Student: The target is large ribosomal subunit protein bL25 from Blochmanniella floridana: MLIIKAILRTEIKKSITRKIRKNGGCPAVIYNKNKSPNINVQLSNKDLSHPENVHYFLKNNKVQILINNEFTITAKIQDVQYHPYKSNIIHIDFIHITTQSRS

The starting design is a 93-residue minibinder: SEEEINKKIVEIIEKIFYQRRKFKEEVEKYLQKRKEGKKASTKSIEVPLKKAEELLKELEKYKDNENGKFWLRILRKMYETQKEYVEKLKKEQ

The two are predicted to dock like this:
């Protein structure tokens, strides 16, 4: 299963998300089904556009998200918004998949 | 087989992303011409958009497959955004 690095973000204002995108980041939200708070992160558009990762996403919608190099969440891609004519991804929504001891 | 169906879906999606790259290239050429004060036409931008539309119709044949259903939803939204952008460019002429 592909591992994608993410950085936790605490601010969600439009000015902050514009700055994230300007610096090559992609704002994302990890939603929880159990009414737990959403987890706001940023990913790297460079990593998301890497050919190996692009090919993975076409075949699979489940990934592991390594947040702050500290802990991993298993998630499913719920939505992706592409820029209409630029190469970058504008935002991604994930849904947290509760993984206990997956077998 | 399910594996063969998913292969066909991936192939269609890859073709749609190829058309998105072509769309980007034509938009960049159009915008550069406008910046230089030259005449610019949206006709060359519409070619990859029309091809993407045809590929989306092909992908619709797989709407009962979970992977096909997911990507159809995502790529239709992308297509509609691209179409709206072209209409905006046409109005600015």
């Amino acid at each position: 299963m592909l591992i994608i690095k993410a950085i936790l973000r605490t601010e969600i204002k439009k000015s902050i998300t514009r700055k994230i995108r300007k610096n090559g980041g992609c704002p994302a939200v990890i939603y929880n089904k159990n009414k737990s708070p959403n987890i706001n992160v940023q990913l790297s558009n460079k990593d998301l556009s890497h050919p190996e990762n692009v090919h993975y996403f076409l075949k699979n919608n489940k990934v592991q998200i390594l947040i702050n190099n500290e802990f991993t969440i298993t998630a499913k891609i719920q939505d992706v918004q592409y820029h209409p004519y630029k190469s970058n991804i504008i935002h991604i929504d994930f849904i947290h998949i509760t993984t206990q001891s997956r077998s | 087989s399910e594996e063969e169906i998913n292969k066909k879906i991936v192939e269609i999606i890859e073709k749609i992303f190829y058309q998105r790259r072509k769309f980007k290239e034509e938009v960049e050429k159009y915008l550069q011409k406008r910046k230089e004060g030259k005449k610019a036409s949206t006709k060359s931008i519409e070619v990859p958009l029309k091809k993407a539309e045809e590929l989306l119709k092909e992908l619709e044949k797989y709407k009962d497959n979970e992977n096909g259903k997911f990507w159809l939803r995502i790529l239709r939204k992308m297509y509609e955004t691209q179409k709206e952008y072209v209409e905006k460019l046409k109005k600015e002429q």

How does it sit on the target?

Tutor: Its first and third helices lie against the target's helical Leu58, a strand running from Ile77 to Tyr82, and the following loop, which carries Pro84 and Tyr85. These structures and all effects on binding are computed, not measured, and may be mistaken.

Student: In helix 1, binder Arg20 rests on target Tyr82 and Ser87 and hydrogen-bonds to the backbone of His83 and Lys86. What does R20L do?

Tutor: Predicted affinity decreases sharply, and the mutant has no reliable pose. Leucine's side chain cannot donate hydrogen bonds, so an anchor to the loop is probably lost.

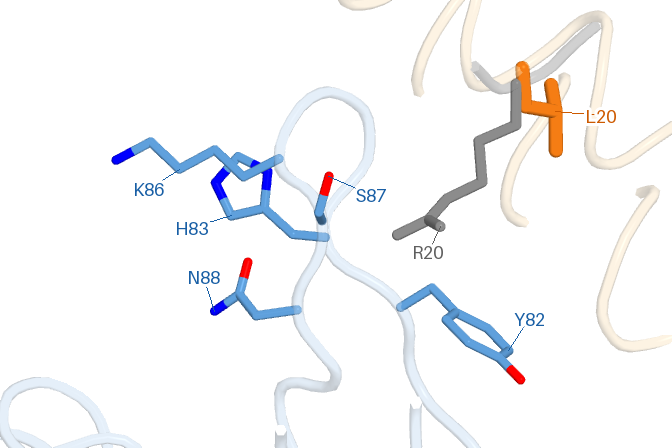
R20L beside target Tyr82, His83, Lys86 and Ser87, with the old side chain gray, the new one orange and target residues blue. These views use one predicted model apiece and draw its polar contacts as dashes; the text follows the consensus of the predictions, so the two can differ.

Student: In helix 3, binder Met78 lies against target Tyr82. What about M78K?

Tutor: The modelled interface deteriorates badly. Lysine still reaches Tyr82, but several helix 1 contacts vanish. Partly burying a charge here is probably costly.

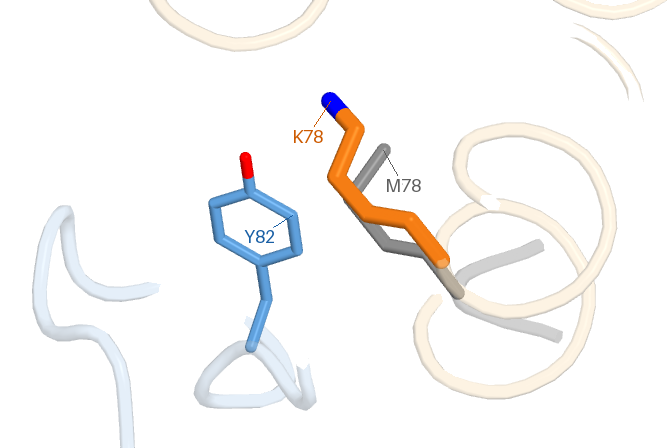
M78K beside target Tyr82.

Student: One turn away, binder Ile74 touches target Asp79 and Tyr82. How does I74T fare?

Tutor: Predicted affinity increases, making this the best design so far. Threonine meets target Val80 and Tyr82, and binder Trp71 now reaches Tyr82 too. In this design, a smaller side chain may let the helix settle against the strand.

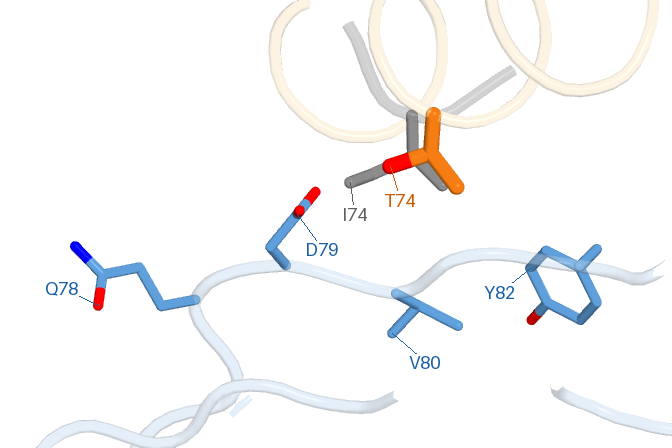
I74T beside target Asp79, Val80 and Tyr82.

Student: Binder Phe70 leans on Ile77 in that target strand. What happens with F70L?

Tutor: It is predicted to destabilize the complex greatly. Leucine still touches Ile77, while binder Phe23 loses target Pro84. The contacts hardly explain so large an effect, though a broad, flat ring may cover the strand better.

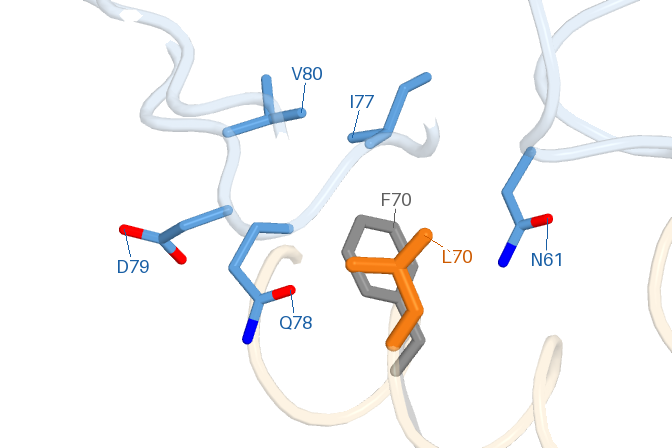
F70L beside target Asn61, Ile77 and Gln78.

Student: Binder Lys24 lies along target Tyr85 and hydrogen-bonds to Ser87. And K24S?

Tutor: This change is predicted to boost binding and is kept alongside I74T. Serine hydrogen-bonds to the backbone of target Tyr85, and binder Glu28 and Leu31 close in on that tyrosine. A short polar side chain seems to let helix 1 approach the loop.

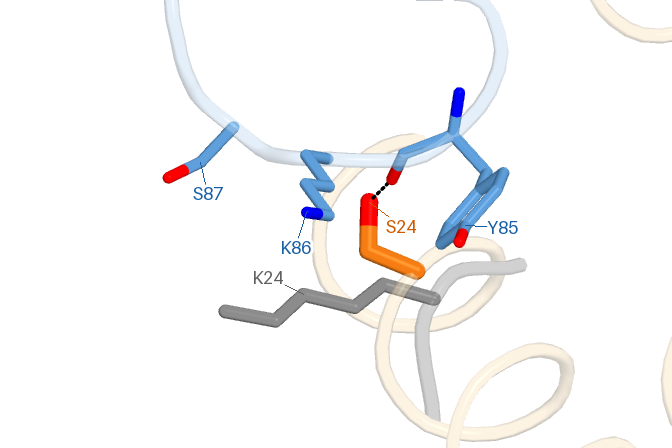
K24S beside target Tyr85, Lys86 and Ser87.

Student: Binder Glu53, in helix 2, has no lasting contact with the target. Does E53K matter?

Tutor: It is predicted to be harmless, but is not kept. Lysine also stays clear of the target, which probably explains the tolerance, although binder Arg73 loses its salt bridge to target Asp79.

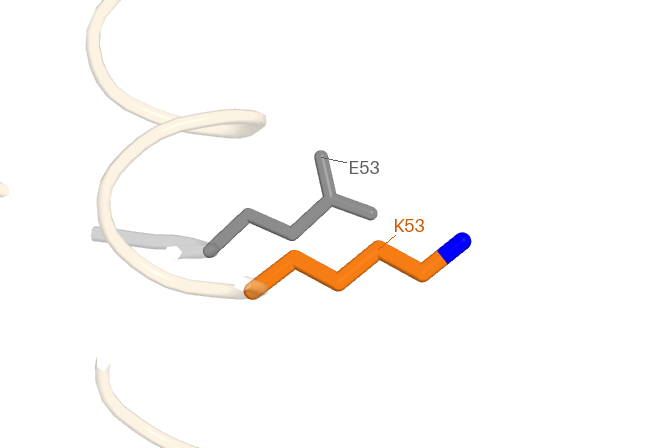
E53K, with no target residue near enough to draw.

Student: Binder Glu14 sits against target Leu58. What comes of E14Q?

Tutor: Predicted affinity is essentially unchanged, so glutamate stays. Glutamine makes the same contact, suggesting that shape matters more than charge here.

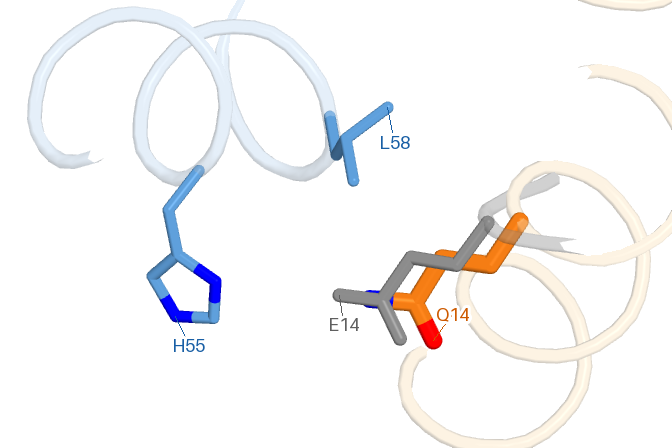
E14Q beside target His55 and Leu58.

Student: Binder Asn67 hydrogen-bonds to the backbone of target Leu58. How about N67W?

Tutor: It is predicted to diminish binding. Tryptophan keeps that bond and spreads over target Leu58 through Asn61, but binder Val10 and Ile13 lose hold of Leu58. The bulky ring may gain its contacts at the expense of helix 1.

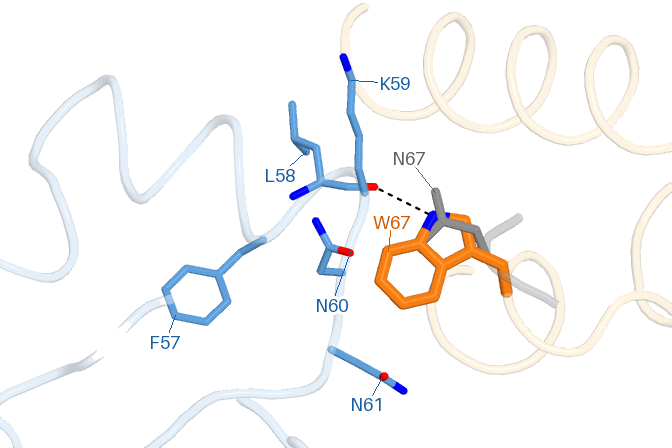
N67W beside target Leu58, Lys59, Asn60 and Asn61.

Student: Binder Leu31 touches target Tyr85. What does L31V do?

Tutor: The modelled interface deteriorates. Valine makes no stable contact, and binder Glu28 also slips off the tyrosine. Leucine's extra reach appears useful.

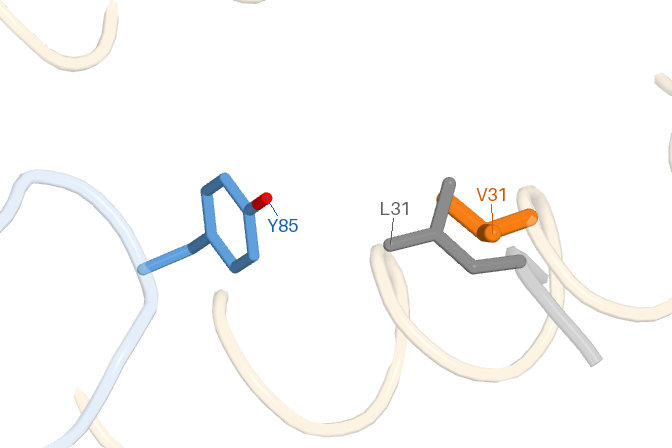
L31V beside target Tyr85.

Student: In the best design so far, binder Thr74 only grazes target Val80 and Tyr82. What about T74Y?

Tutor: Predicted affinity decreases steeply. Tyrosine contacts target Ile77 and Val80, and the pose shifts, separating binder Ile13 from target Leu58 and binder Phe17 from target Tyr82. The ring is probably too large for this space.

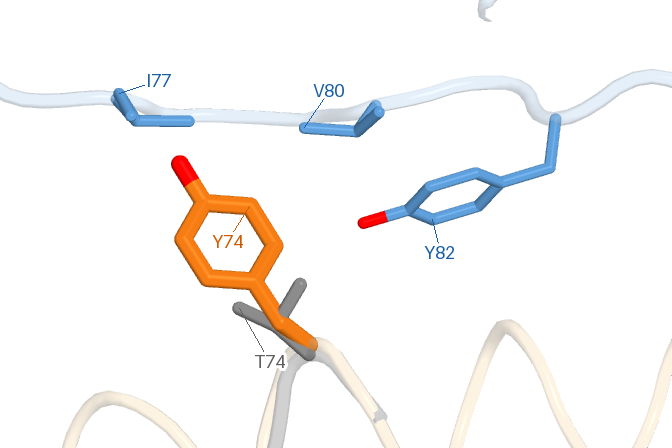
T74Y beside target Ile77, Val80 and Tyr82, with the old binder laid onto the new pose.

Student: Binder Met78 still rests on target Tyr82. How does the M78H mutant compare?

Tutor: The modelled interface improves slightly, and the change joins I74T and K24S. Histidine touches both Tyr82 and Pro84 of the target. Its mostly neutral ring may fit against theirs without the charge that lysine brings.

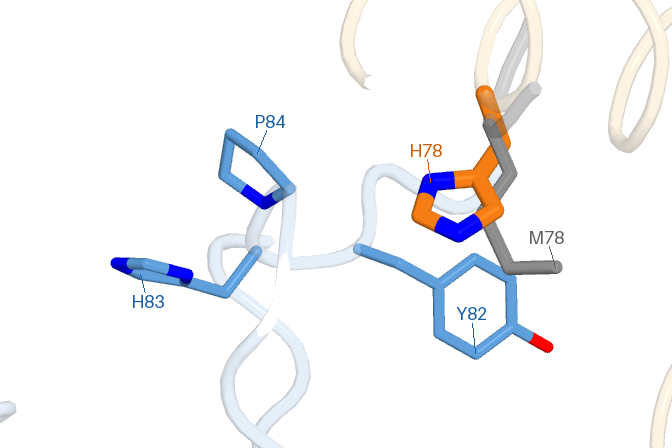
M78H beside target Tyr82, His83 and Pro84.

Student: Binder Thr81 just brushes target Pro84. And T81S?

Tutor: The predicted effect is neutral, and threonine remains. Serine lightly touches target Tyr82 and Pro84, so threonine's methyl group seems to add little.

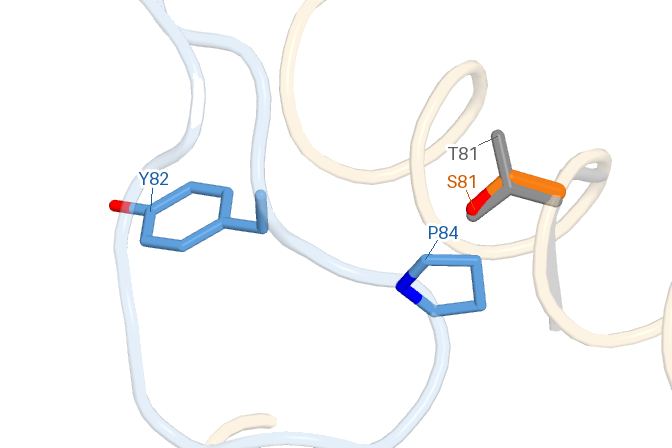
T81S beside target Tyr82 and Pro84.

Student: Binder Glu26, in helix 1, makes no persistent target contact. What follows from E26A?

Tutor: Predicted affinity holds level, and the change is not carried forward. Alanine does not engage the target either, and the contacts that shift elsewhere bring no apparent net gain.

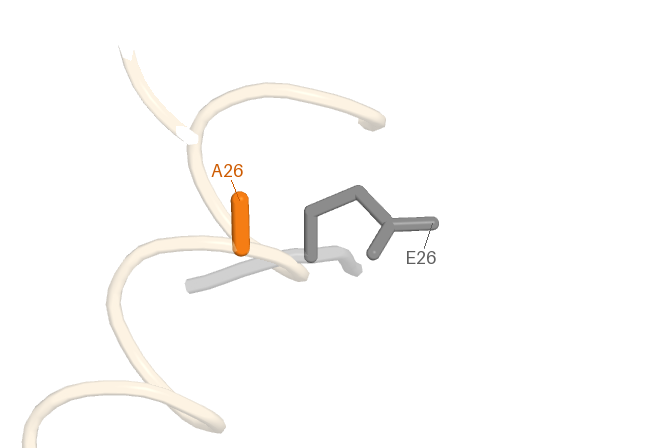
E26A, with no target residue near enough to draw.

Student: Binder Ser24 hydrogen-bonds to the backbone of target Tyr85. What happens when S24K restores the lysine?

Tutor: That is predicted to be harmful. Lysine lies against the tyrosine without the backbone bond, and binder Glu28 loses its contact there. This supports the idea that a short hydrogen-bonding side chain suits the loop.

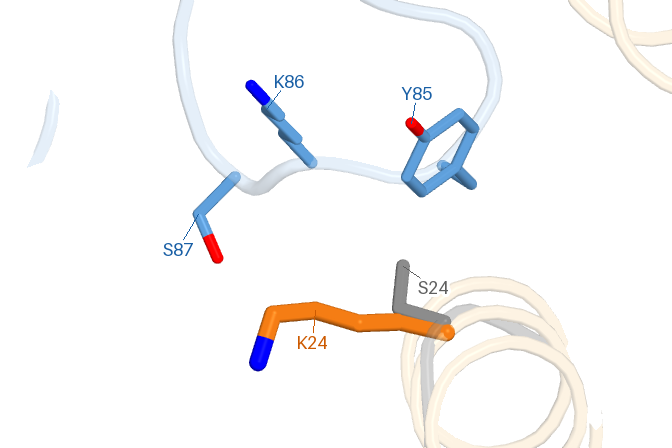
S24K beside target Tyr85, Lys86 and Ser87.

Student: Binder Lys69, in helix 3, has no regular partner on the target. What about K69R?

Tutor: Expected binding is much the same, so lysine stays. Arginine keeps the charge and likewise finds no partner, which is probably why little changes.

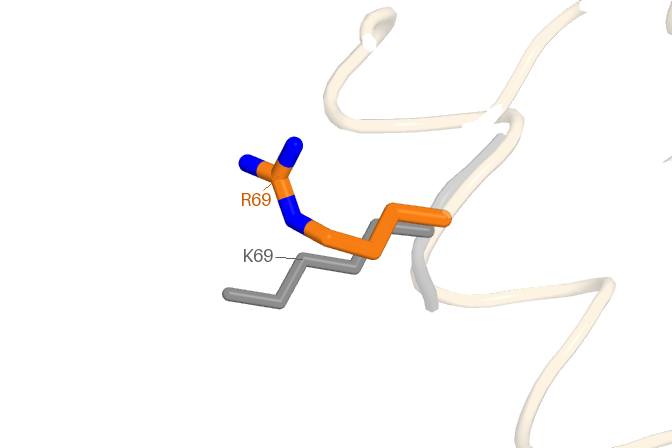
K69R, with no target residue near enough to draw.

Student: Binder Thr74 still skims target Val80 and Tyr82. What does going back with T74I do?

Tutor: It is predicted to be harmless, though threonine is retained. Isoleucine touches target Asp79 again. Threonine's earlier advantage does not show with binder Ser24 and His78 present, so it may depend on the surrounding design. The contacts do not settle why.

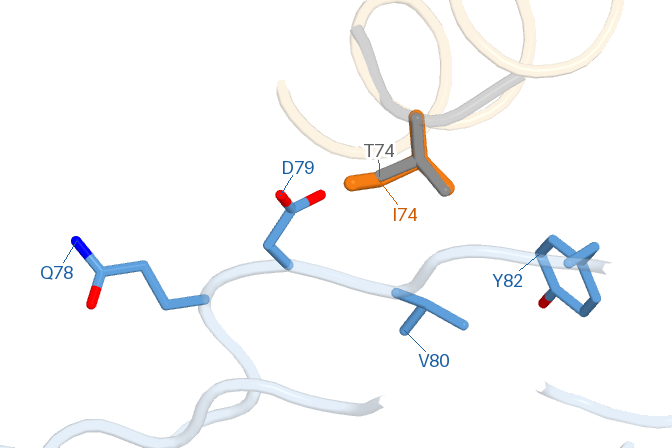
T74I beside target Asp79, Val80 and Tyr82.

Student: Binder Phe70 still meets target Ile77. How does F70H fare?

Tutor: It is predicted to destabilize the complex. Histidine keeps the Ile77 contact, but binder Arg20 loses its hold on target Tyr82 and the Ser87 backbone. Together with the leucine mutant, this suggests that the position prefers a ring that is both large and nonpolar.

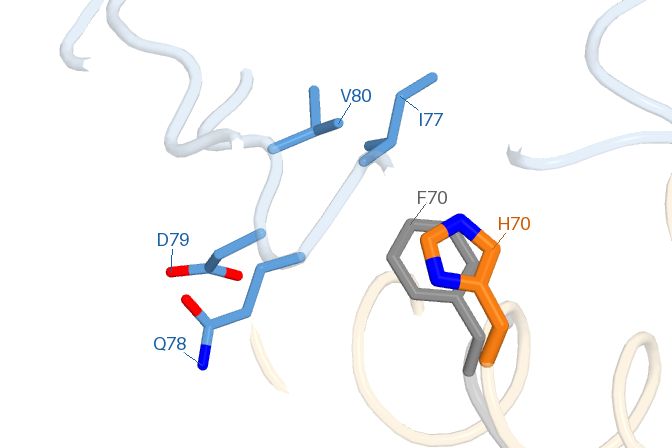
F70H beside target Ile77, Gln78, Asp79 and Val80.

Student: Which design is best overall?

Tutor: The one carrying K24S, I74T and M78H. Its predicted binding is far better than the starting design's, and its interface is modelled with confidence. Its sequence is: SEEEINKKIVEIIEKIFYQRRKFSEEVEKYLQKRKEGKKASTKSIEVPLKKAEELLKELEKYKDNENGKFWLRTLRKHYETQKEYVEKLKKEQ

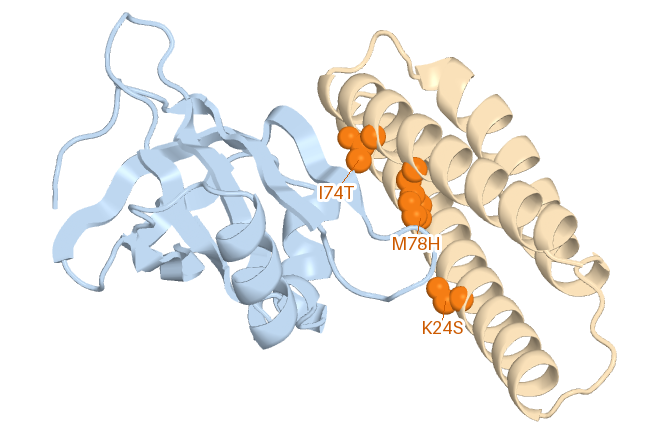
The final complex, with the target pale blue, the binder pale orange and the side chains changed by K24S, I74T and M78H as orange spheres.

Student: So what does this target want from a binder?

Tutor: The predictions favor a close fit around target Tyr82 and the loop after it. On the binder, that means arginine at 20 and a short serine at 24 to hydrogen-bond to the loop's backbone, and a leucine at 31 long enough to reach target Tyr85. Histidine at binder position 78, against target Tyr82 and Pro84, has a slight edge over methionine.

Along the strand, they favor phenylalanine at binder position 70 and a modest side chain at 74, either threonine or isoleucine in the final setting. Binder Val10, Phe17 and Trp71 gather around target Leu58, and binder Lys77 pairs with target Asp79, though no mutant tests those positions. The changes at binder positions 14, 26, 53, 69 and 81 make little predicted difference.

The predictions argue against removing the binder's backbone-bonding groups at 20 and 24, shortening 31, replacing 70 with leucine or histidine, or putting lysine at 78. They also disfavor bulky rings at 67 and 74, where new local contacts come with the loss of existing ones along helix 1.